Client: This site is crowded with arginines and lysines, whose charged tips sit on long, partly greasy side chains. How should a binder balance charge pairing against packing on such a surface?

The target is UPF0235 protein PSM7751_01956 from Rhodobacterales: MAAKLPDLTHLAHPGREIATRVTPKASRDRIAEGEDGTLRVHVTAVPEDGKANEAVRKILAKSLGLAKTRLVLIRGQTSREKVFRIDD

The starting design is a 90-residue minibinder: SYRNFKNYNDIKEAVEEYFDEVLEEIKGDPEAVAEAKELLEEFRKDMENIEEAYGGEDIKDMMEDGVDTMEFAFEDAEEVKEKVLEKLAQ

This is the structural model for those sequences.
């Protein structure tokens, strides 16, 4: 079953920081907006060796309608709470 | 919140009960029944992985991840039910 990702293009502004909470090893890739503006992100990737980080970047970019190279992980390299910044 | 859970098992039970209800409502559509059962198994696997990852620590955070997983499962079950009801309305 293909992943069903939300349309988050309203967040796609250069310089914006996107706060996420990540659950790795999920059955499917999912994103939902939390009540506080933090995105709740599930990825199938394991947490090790940056695999979850790359998986999150990929699906977040898709939801934002951006090339994934526009997303830079600026905080939370080894934490479930991660922040990405949208580059110019 | 409307749905306050005391423990992780109560989250699991809420989803199991909802899926039992959905399965009864869609029982005349074998493909939908199979899809719903597959989605319930995905939920079970996700809850197990979360519990294993926390290893008995950070219970509040584990509960939050569990509630998120439940909400995704409810969305999945509703989508299956809606597809069946839409077919019957045609």
């Amino acid at each position: 079953m293909a992943a069903k990702l939300p349309d988050l293009t309203h967040l796609a502004h250069p310089g914006r920081e996107i706060a996420t909470r990540v659950t790795p090893k999920a059955s499917r890739d999912r994103i939902a907006e939390g009540e506080d503006g933090t995105l709740r992100v599930h990825v199938t990737a394991v947490p090790e060796d940056g695999k979850a980080n790359e998986a999150v970047r990929k699906i977040l970019a898709k939801s934002l309608g951006l090339a994934k190279t526009r997303l830079v992980l600026i905080r939370g390299q080894t934490s479930r709470e991660k922040v990405f910044r949208i580059d110019d | 919140s409307y749905r306050n859970f005391k423990n992780y098992n109560d989250i699991k039970e809420a989803v199991e009960e909802y899926f039992d209800e959905v399965l009864e409502e869609i029982k005349g559509d074998p493909e939908a029944v199979a899809e719903a059962k597959e989605l319930l198994e995905e939920f079970r696997k996700d809850m197990e992985n979360i519990e294993e990852a926390y290893g008995g620590e950070d219970i509040k955070d584990m509960m939050e991840d569990g509630v998120d997983t439940m909400e995704f499962a409810f969305e999945d079950a509703e989508e299956v039910k809606e597809k069946v009801l839409e077919k019957l309305a045609q």

Consultant: Every structure and binding effect here comes from computational prediction, not measurement. The binder initially meets the target with its second and third helices, pairing several acidic side chains with basic ones.

Client: The first candidate is D61E. Binder Asp61, in helix 3, rests against target Arg21. Would you expect this substitution to loosen the hold?

Consultant: Yes, the predicted hold loosens, so the start remains our reference, the best design so far. Glu61 still touches Arg21, but salt bridges from binder Glu75 and Asp76 to target Arg30 and Arg28 disappear. The longer side chain may nudge the helix.

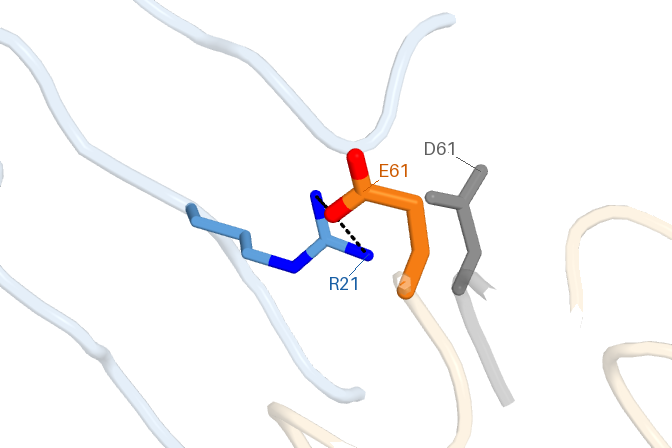
D61E beside target Arg21, with the old side chain gray, the new one orange and target residues blue. The close-ups each come from a single predicted structure, whose polar contacts are dashed; the discussion ignores those that don't recur across predictions.

Client: Binder Phe72, in helix 3, lies against target Arg30, Ile31, Ala32 and His42. How does F72E fare against the reference?

Consultant: Far worse in the prediction, with no reliable bound arrangement. A carboxylate probably cannot replace the ring's nonpolar packing, even near an arginine.

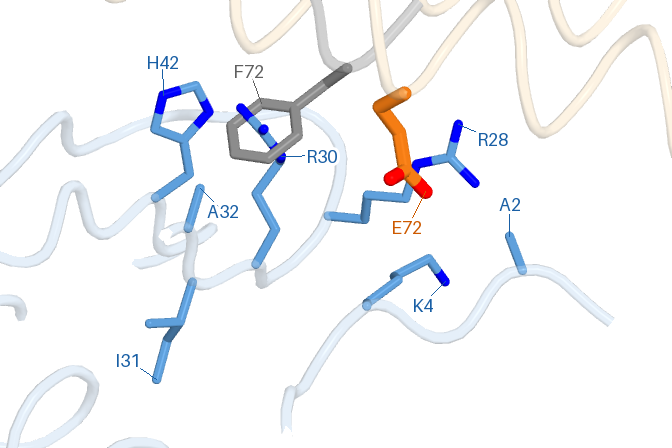
F72E with target Arg30, Ile31, Ala32, His42 and neighbours.

Client: Binder Ile50, in helix 2, touches target Thr23. Would I50M raise or lower binding?

Consultant: It is expected to lower it. Met50 still touches Thr23, so the contacts offer no explanation; perhaps the stiffer, branched isoleucine fits better.

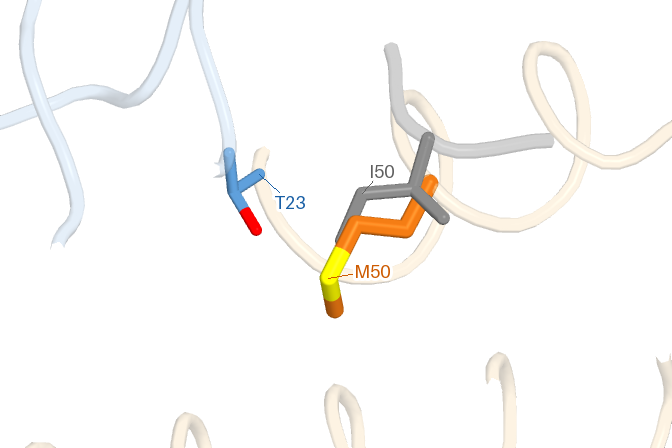
I50M beside target Thr23.

Client: Binder Ala53, in helix 2, just grazes target Arg80. How would A53G change engagement?

Consultant: It strengthens modelled engagement and becomes the reference. Gly53 still only grazes Arg80. Binder Asp65 gains a hydrogen bond to target Thr23, while binder Leu39 leaves target Met1, and binder Glu75 and Asp76 lose their respective bridges to target Arg30 and Arg28. Removing the methyl may let the helices settle differently.

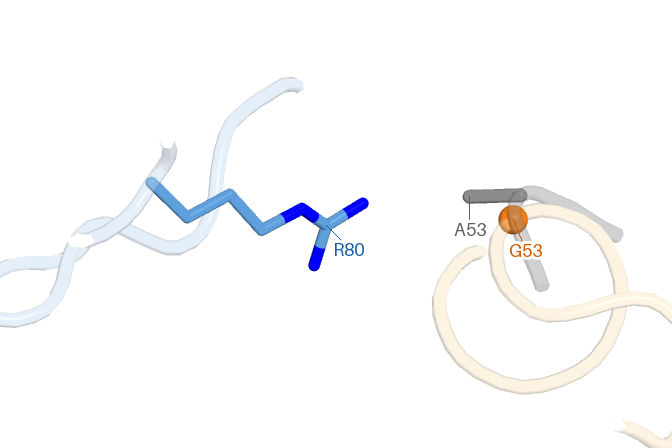
A53G beside target Arg80.

Client: Binder Arg3 sits in a loop, without lasting target contact. Does R3K improve binding, or is it a liability?

Consultant: It's a large predicted liability. Lysine keeps the charge and likewise has no steady partner on the target, so the contacts don't explain it.

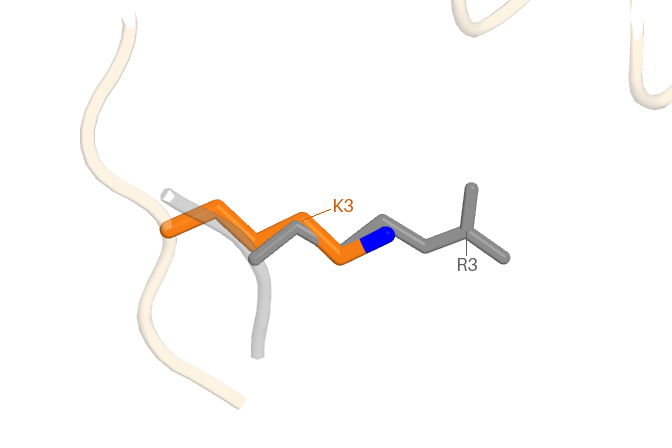
R3K, with no target residue near enough to draw.

Client: Binder Ser1, in that terminal loop, also lacks a regular target partner. Would you expect S1D to loosen the hold?

Consultant: Yes, the computed hold loosens greatly. Asp1 finds no partner either, leaving the cause unclear.

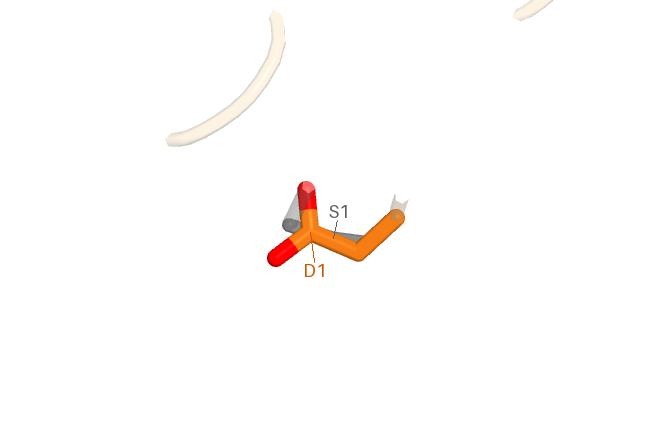
S1D, with no target residue close enough to show.

Client: Binder Leu39, in helix 2, brushes target Arg28, while binder Ile59, in helix 3, has no stable target contact. How does L39F with I59L fare?

Consultant: It is predicted to fare far worse. Phe39 leans on Arg28, Leu59 stays uninvolved, and binder Phe72 gains contact with target Ile31. These added contacts don't explain the loss, and neither substitution can be blamed alone.

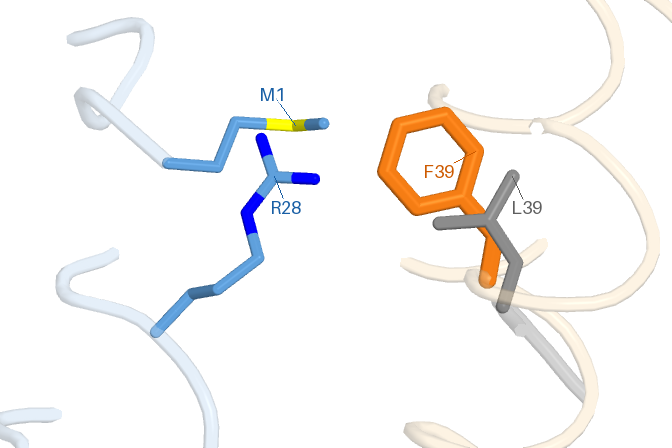
L39F with target Met1 and Arg28.

Client: In helix 3, binder Asp68 touches and forms a salt bridge with target Arg40, while binder Met70 makes no consistent target contact. Would D68Q with M70A raise or lower binding?

Consultant: Raise it, by prediction, and both enter the reference. Gln68 lies against Arg40 without the bridge, and Ala70 stays off the interface. Binder Phe72 picks up target Ile31, and binder Glu75 and Asp76 regain their bridges to target Arg30 and Arg28. The helix may seat better, though this candidate cannot separate the two substitutions.

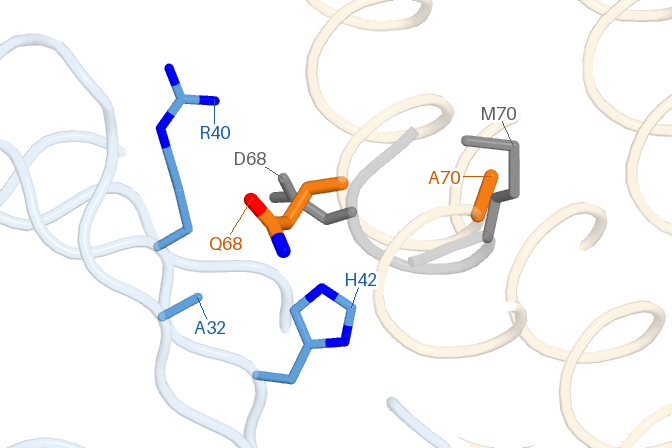
D68Q and M70A with target Ala32, Arg40 and His42.

Client: Binder Phe72 now covers target Arg30, Ile31, Ala32 and His42. How would F72H change engagement?

Consultant: It sharply weakens predicted engagement, and no dependable placement emerges. Histidine is aromatic, but probably too small and polar for this patch.

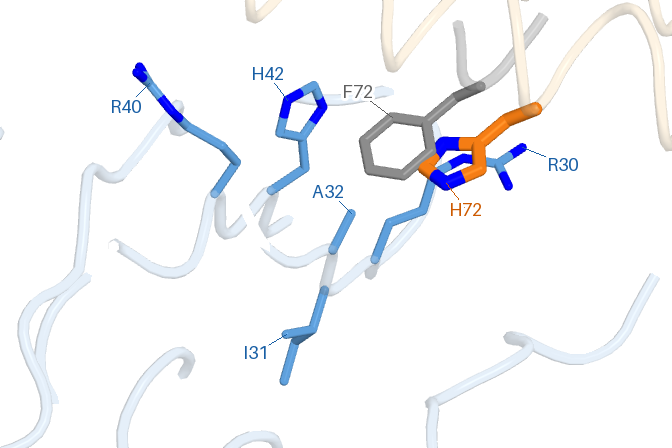
F72H with target Arg30, Ile31, Ala32, Arg40 and His42.

Client: Binder Glu42, in helix 2, touches target Ser27, makes a backbone hydrogen bond with it, and bridges to target Arg28. Is E42N an improvement or a liability?

Consultant: Neither; it's computed to be about neutral, and the reference keeps Glu42. Asn42 retains only the packing against Ser27, suggesting those polar interactions add little.

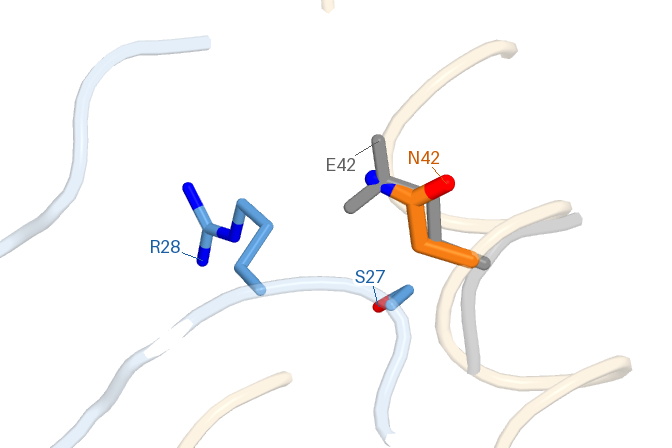
E42N with target Ser27 and Arg28.

Client: Binder Asp61 now both touches and bridges to target Arg21, and binder Gln68 rests on target Arg40. Would you expect D61E with Q68D to loosen the hold?

Consultant: Yes, the predicted hold is far looser, with no trustworthy arrangement to inspect. D61E was unfavorable earlier, but either substitution could contribute here.

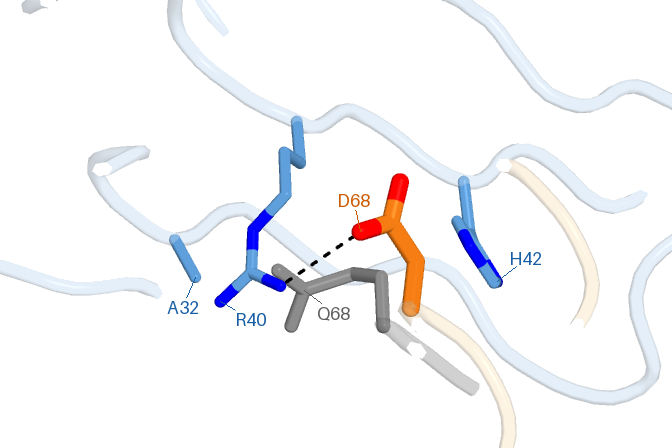
Q68D with target Ala32, Arg40 and His42.

Client: Another candidate pairs I11V with Q68D. Binder Ile11, in helix 1, has no lasting target contact, and Gln68 meets target Arg40. How does it fare?

Consultant: Far worse, as modelled. Val11 remains off the interface, and Asp68 restores the Arg40 bridge. The effects of the two substitutions are entangled.

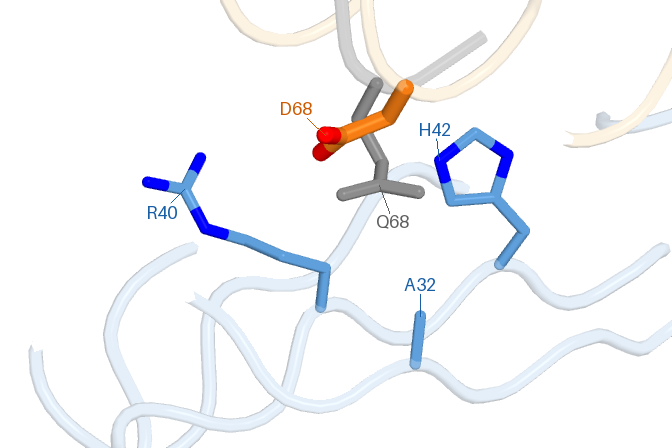
Q68D beside target Ala32, Arg40 and His42.

Client: Would Q68D alone, replacing that glutamine against target Arg40, raise or lower binding?

Consultant: It is expected to lower it greatly. The Arg40 bridge returns and binder Phe72 gains a backbone hydrogen bond to target Arg30, but binder Tyr54 loses its packing against target Arg80. This isolates glutamine's value with Ala70 present. Its longer, neutral side chain may allow a better overall fit than the ion pair does.

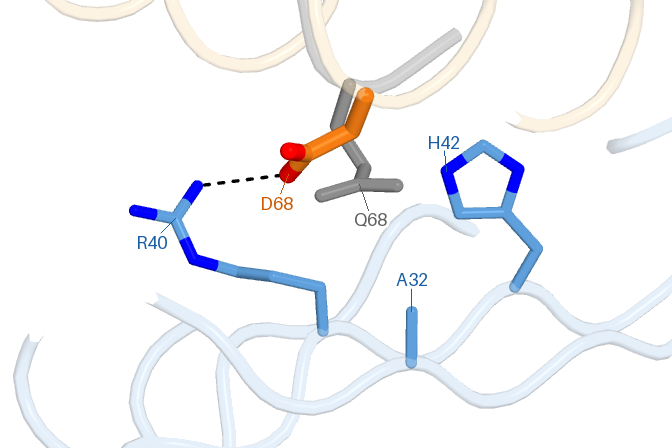
Q68D near target Ala32, Arg40 and His42.

Client: How would D61G change engagement, given binder Asp61's packing and salt bridge with target Arg21?

Consultant: It strengthens predicted engagement and joins the reference. Gly61 hardly reaches Arg21, while binder Gly53 gains a backbone hydrogen bond to target Arg80. Since lengthening this side chain hurts and removing it helps, room may matter more than charge here.

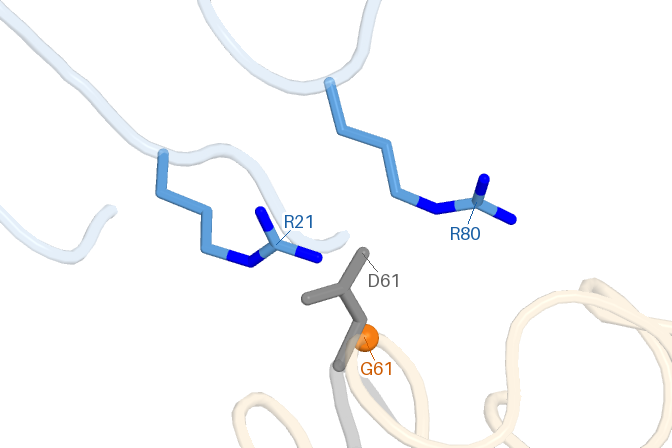
D61G with target Arg21 and Arg80.

Client: In this reference, binder Phe72 still meets target Arg30, Ile31, Ala32 and His42. Does F72H improve binding here, or is it a liability?

Consultant: It's a major predicted liability. His72 keeps only Arg30, and the binder shifts. Its Ile50 moves from target Thr23 to His42, its Gly53 backbone switches from target Arg80 to Arg21, and its Tyr54 loses a hydrogen bond to Arg21. Phenylalanine seems to position the whole interface.

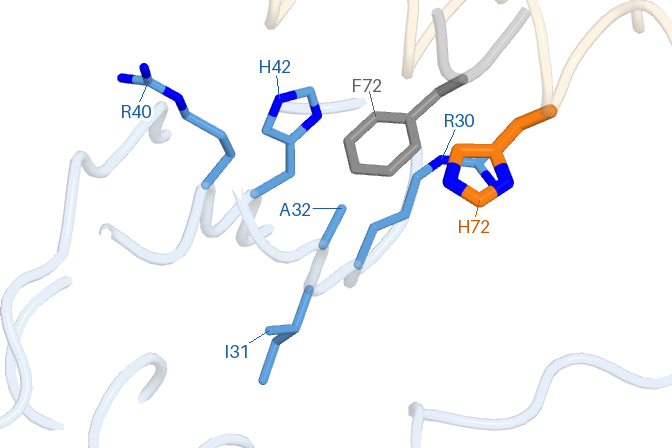
F72H beside target Arg30, Ile31, Ala32, Arg40 and His42.

Client: Binder Thr69, in helix 3, only skims target His42. Would you expect T69I to loosen the hold?

Consultant: Yes, the modelled hold loosens greatly. Ile69 still skims His42, but binder Ile50 loses target Thr23, binder Phe72 loses target Ile31, and binder Glu64 loses its bridge to target Arg21. Extra bulk or the missing hydroxyl may disturb the seating.

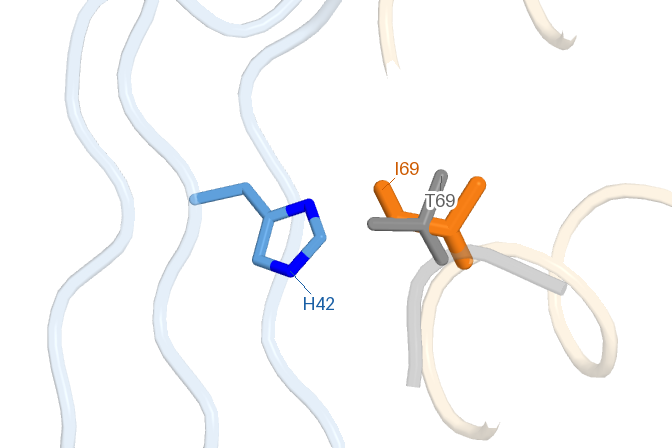
T69I beside target His42.

Client: Binder Phe72 covers target Arg30, Ile31, Ala32 and His42, and binder Asp76, a helical turn along, bridges to target Arg28 and Arg30. How does F72Y with D76E fare?

Consultant: Far worse in the prediction. Glu76 keeps both bridges, but Tyr72 touches only Arg30, and the binder shifts much as with histidine. That suggests the added hydroxyl fits poorly, although D76E may share the blame.

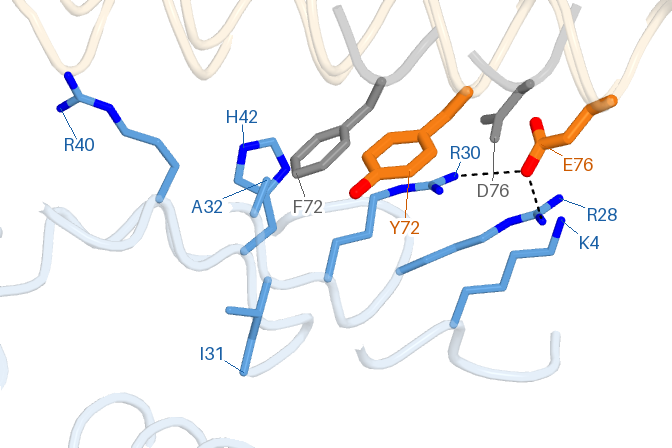
F72Y and D76E with target Arg28, Arg30, Ile31, Ala32, His42 and neighbours.

Client: Which design comes out best overall?

Consultant: The one carrying A53G, D61G, D68Q and M70A. It is predicted to bind far better than the start, with a confidently modelled interface.

Its sequence is: SYRNFKNYNDIKEAVEEYFDEVLEEIKGDPEAVAEAKELLEEFRKDMENIEEGYGGEDIKGMMEDGVQTAEFAFEDAEEVKEKVLEKLAQ

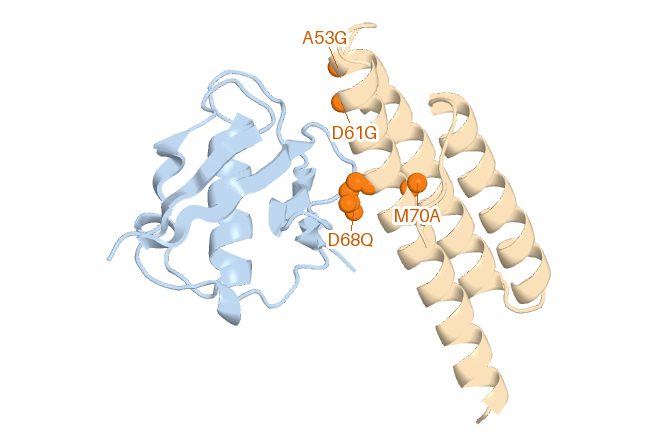
The final complex, with the target pale blue, the binder pale orange and side chains that differ from the start as orange spheres.

Client: So what does this target want from a binder?

Consultant: The predictions favor phenylalanine at binder position 72, spread over target Arg30, Ile31, Ala32 and His42. They also favor neutral glutamine at 68 against target Arg40, isoleucine at 50 against target Thr23, threonine at 69, and glycine at 53 and 61, near target Arg80 and Arg21.

Polar contacts surround these, though most are not tested individually. Binder Asp46 hydrogen-bonds to target Ser27, binder Asn49 to the backbone of target Lys25, and binder Tyr54 to target Arg21 and Arg80. Among the binder's acids, Glu64 and Asp65 pair with target Arg21, Glu75 with target Arg30, Asp76 with target Arg28 and Arg30, and Glu79 with target Lys4. Its Glu42 bridge appears dispensable.

The predictions disfavor polar replacements at binder position 72, aspartate at 68, glutamate at 61, methionine at 50 and isoleucine at 69. Changes at the binder's amino terminus also carry an unexplained risk. Even on this basic surface, they favor a good fit over an acid beside every arginine.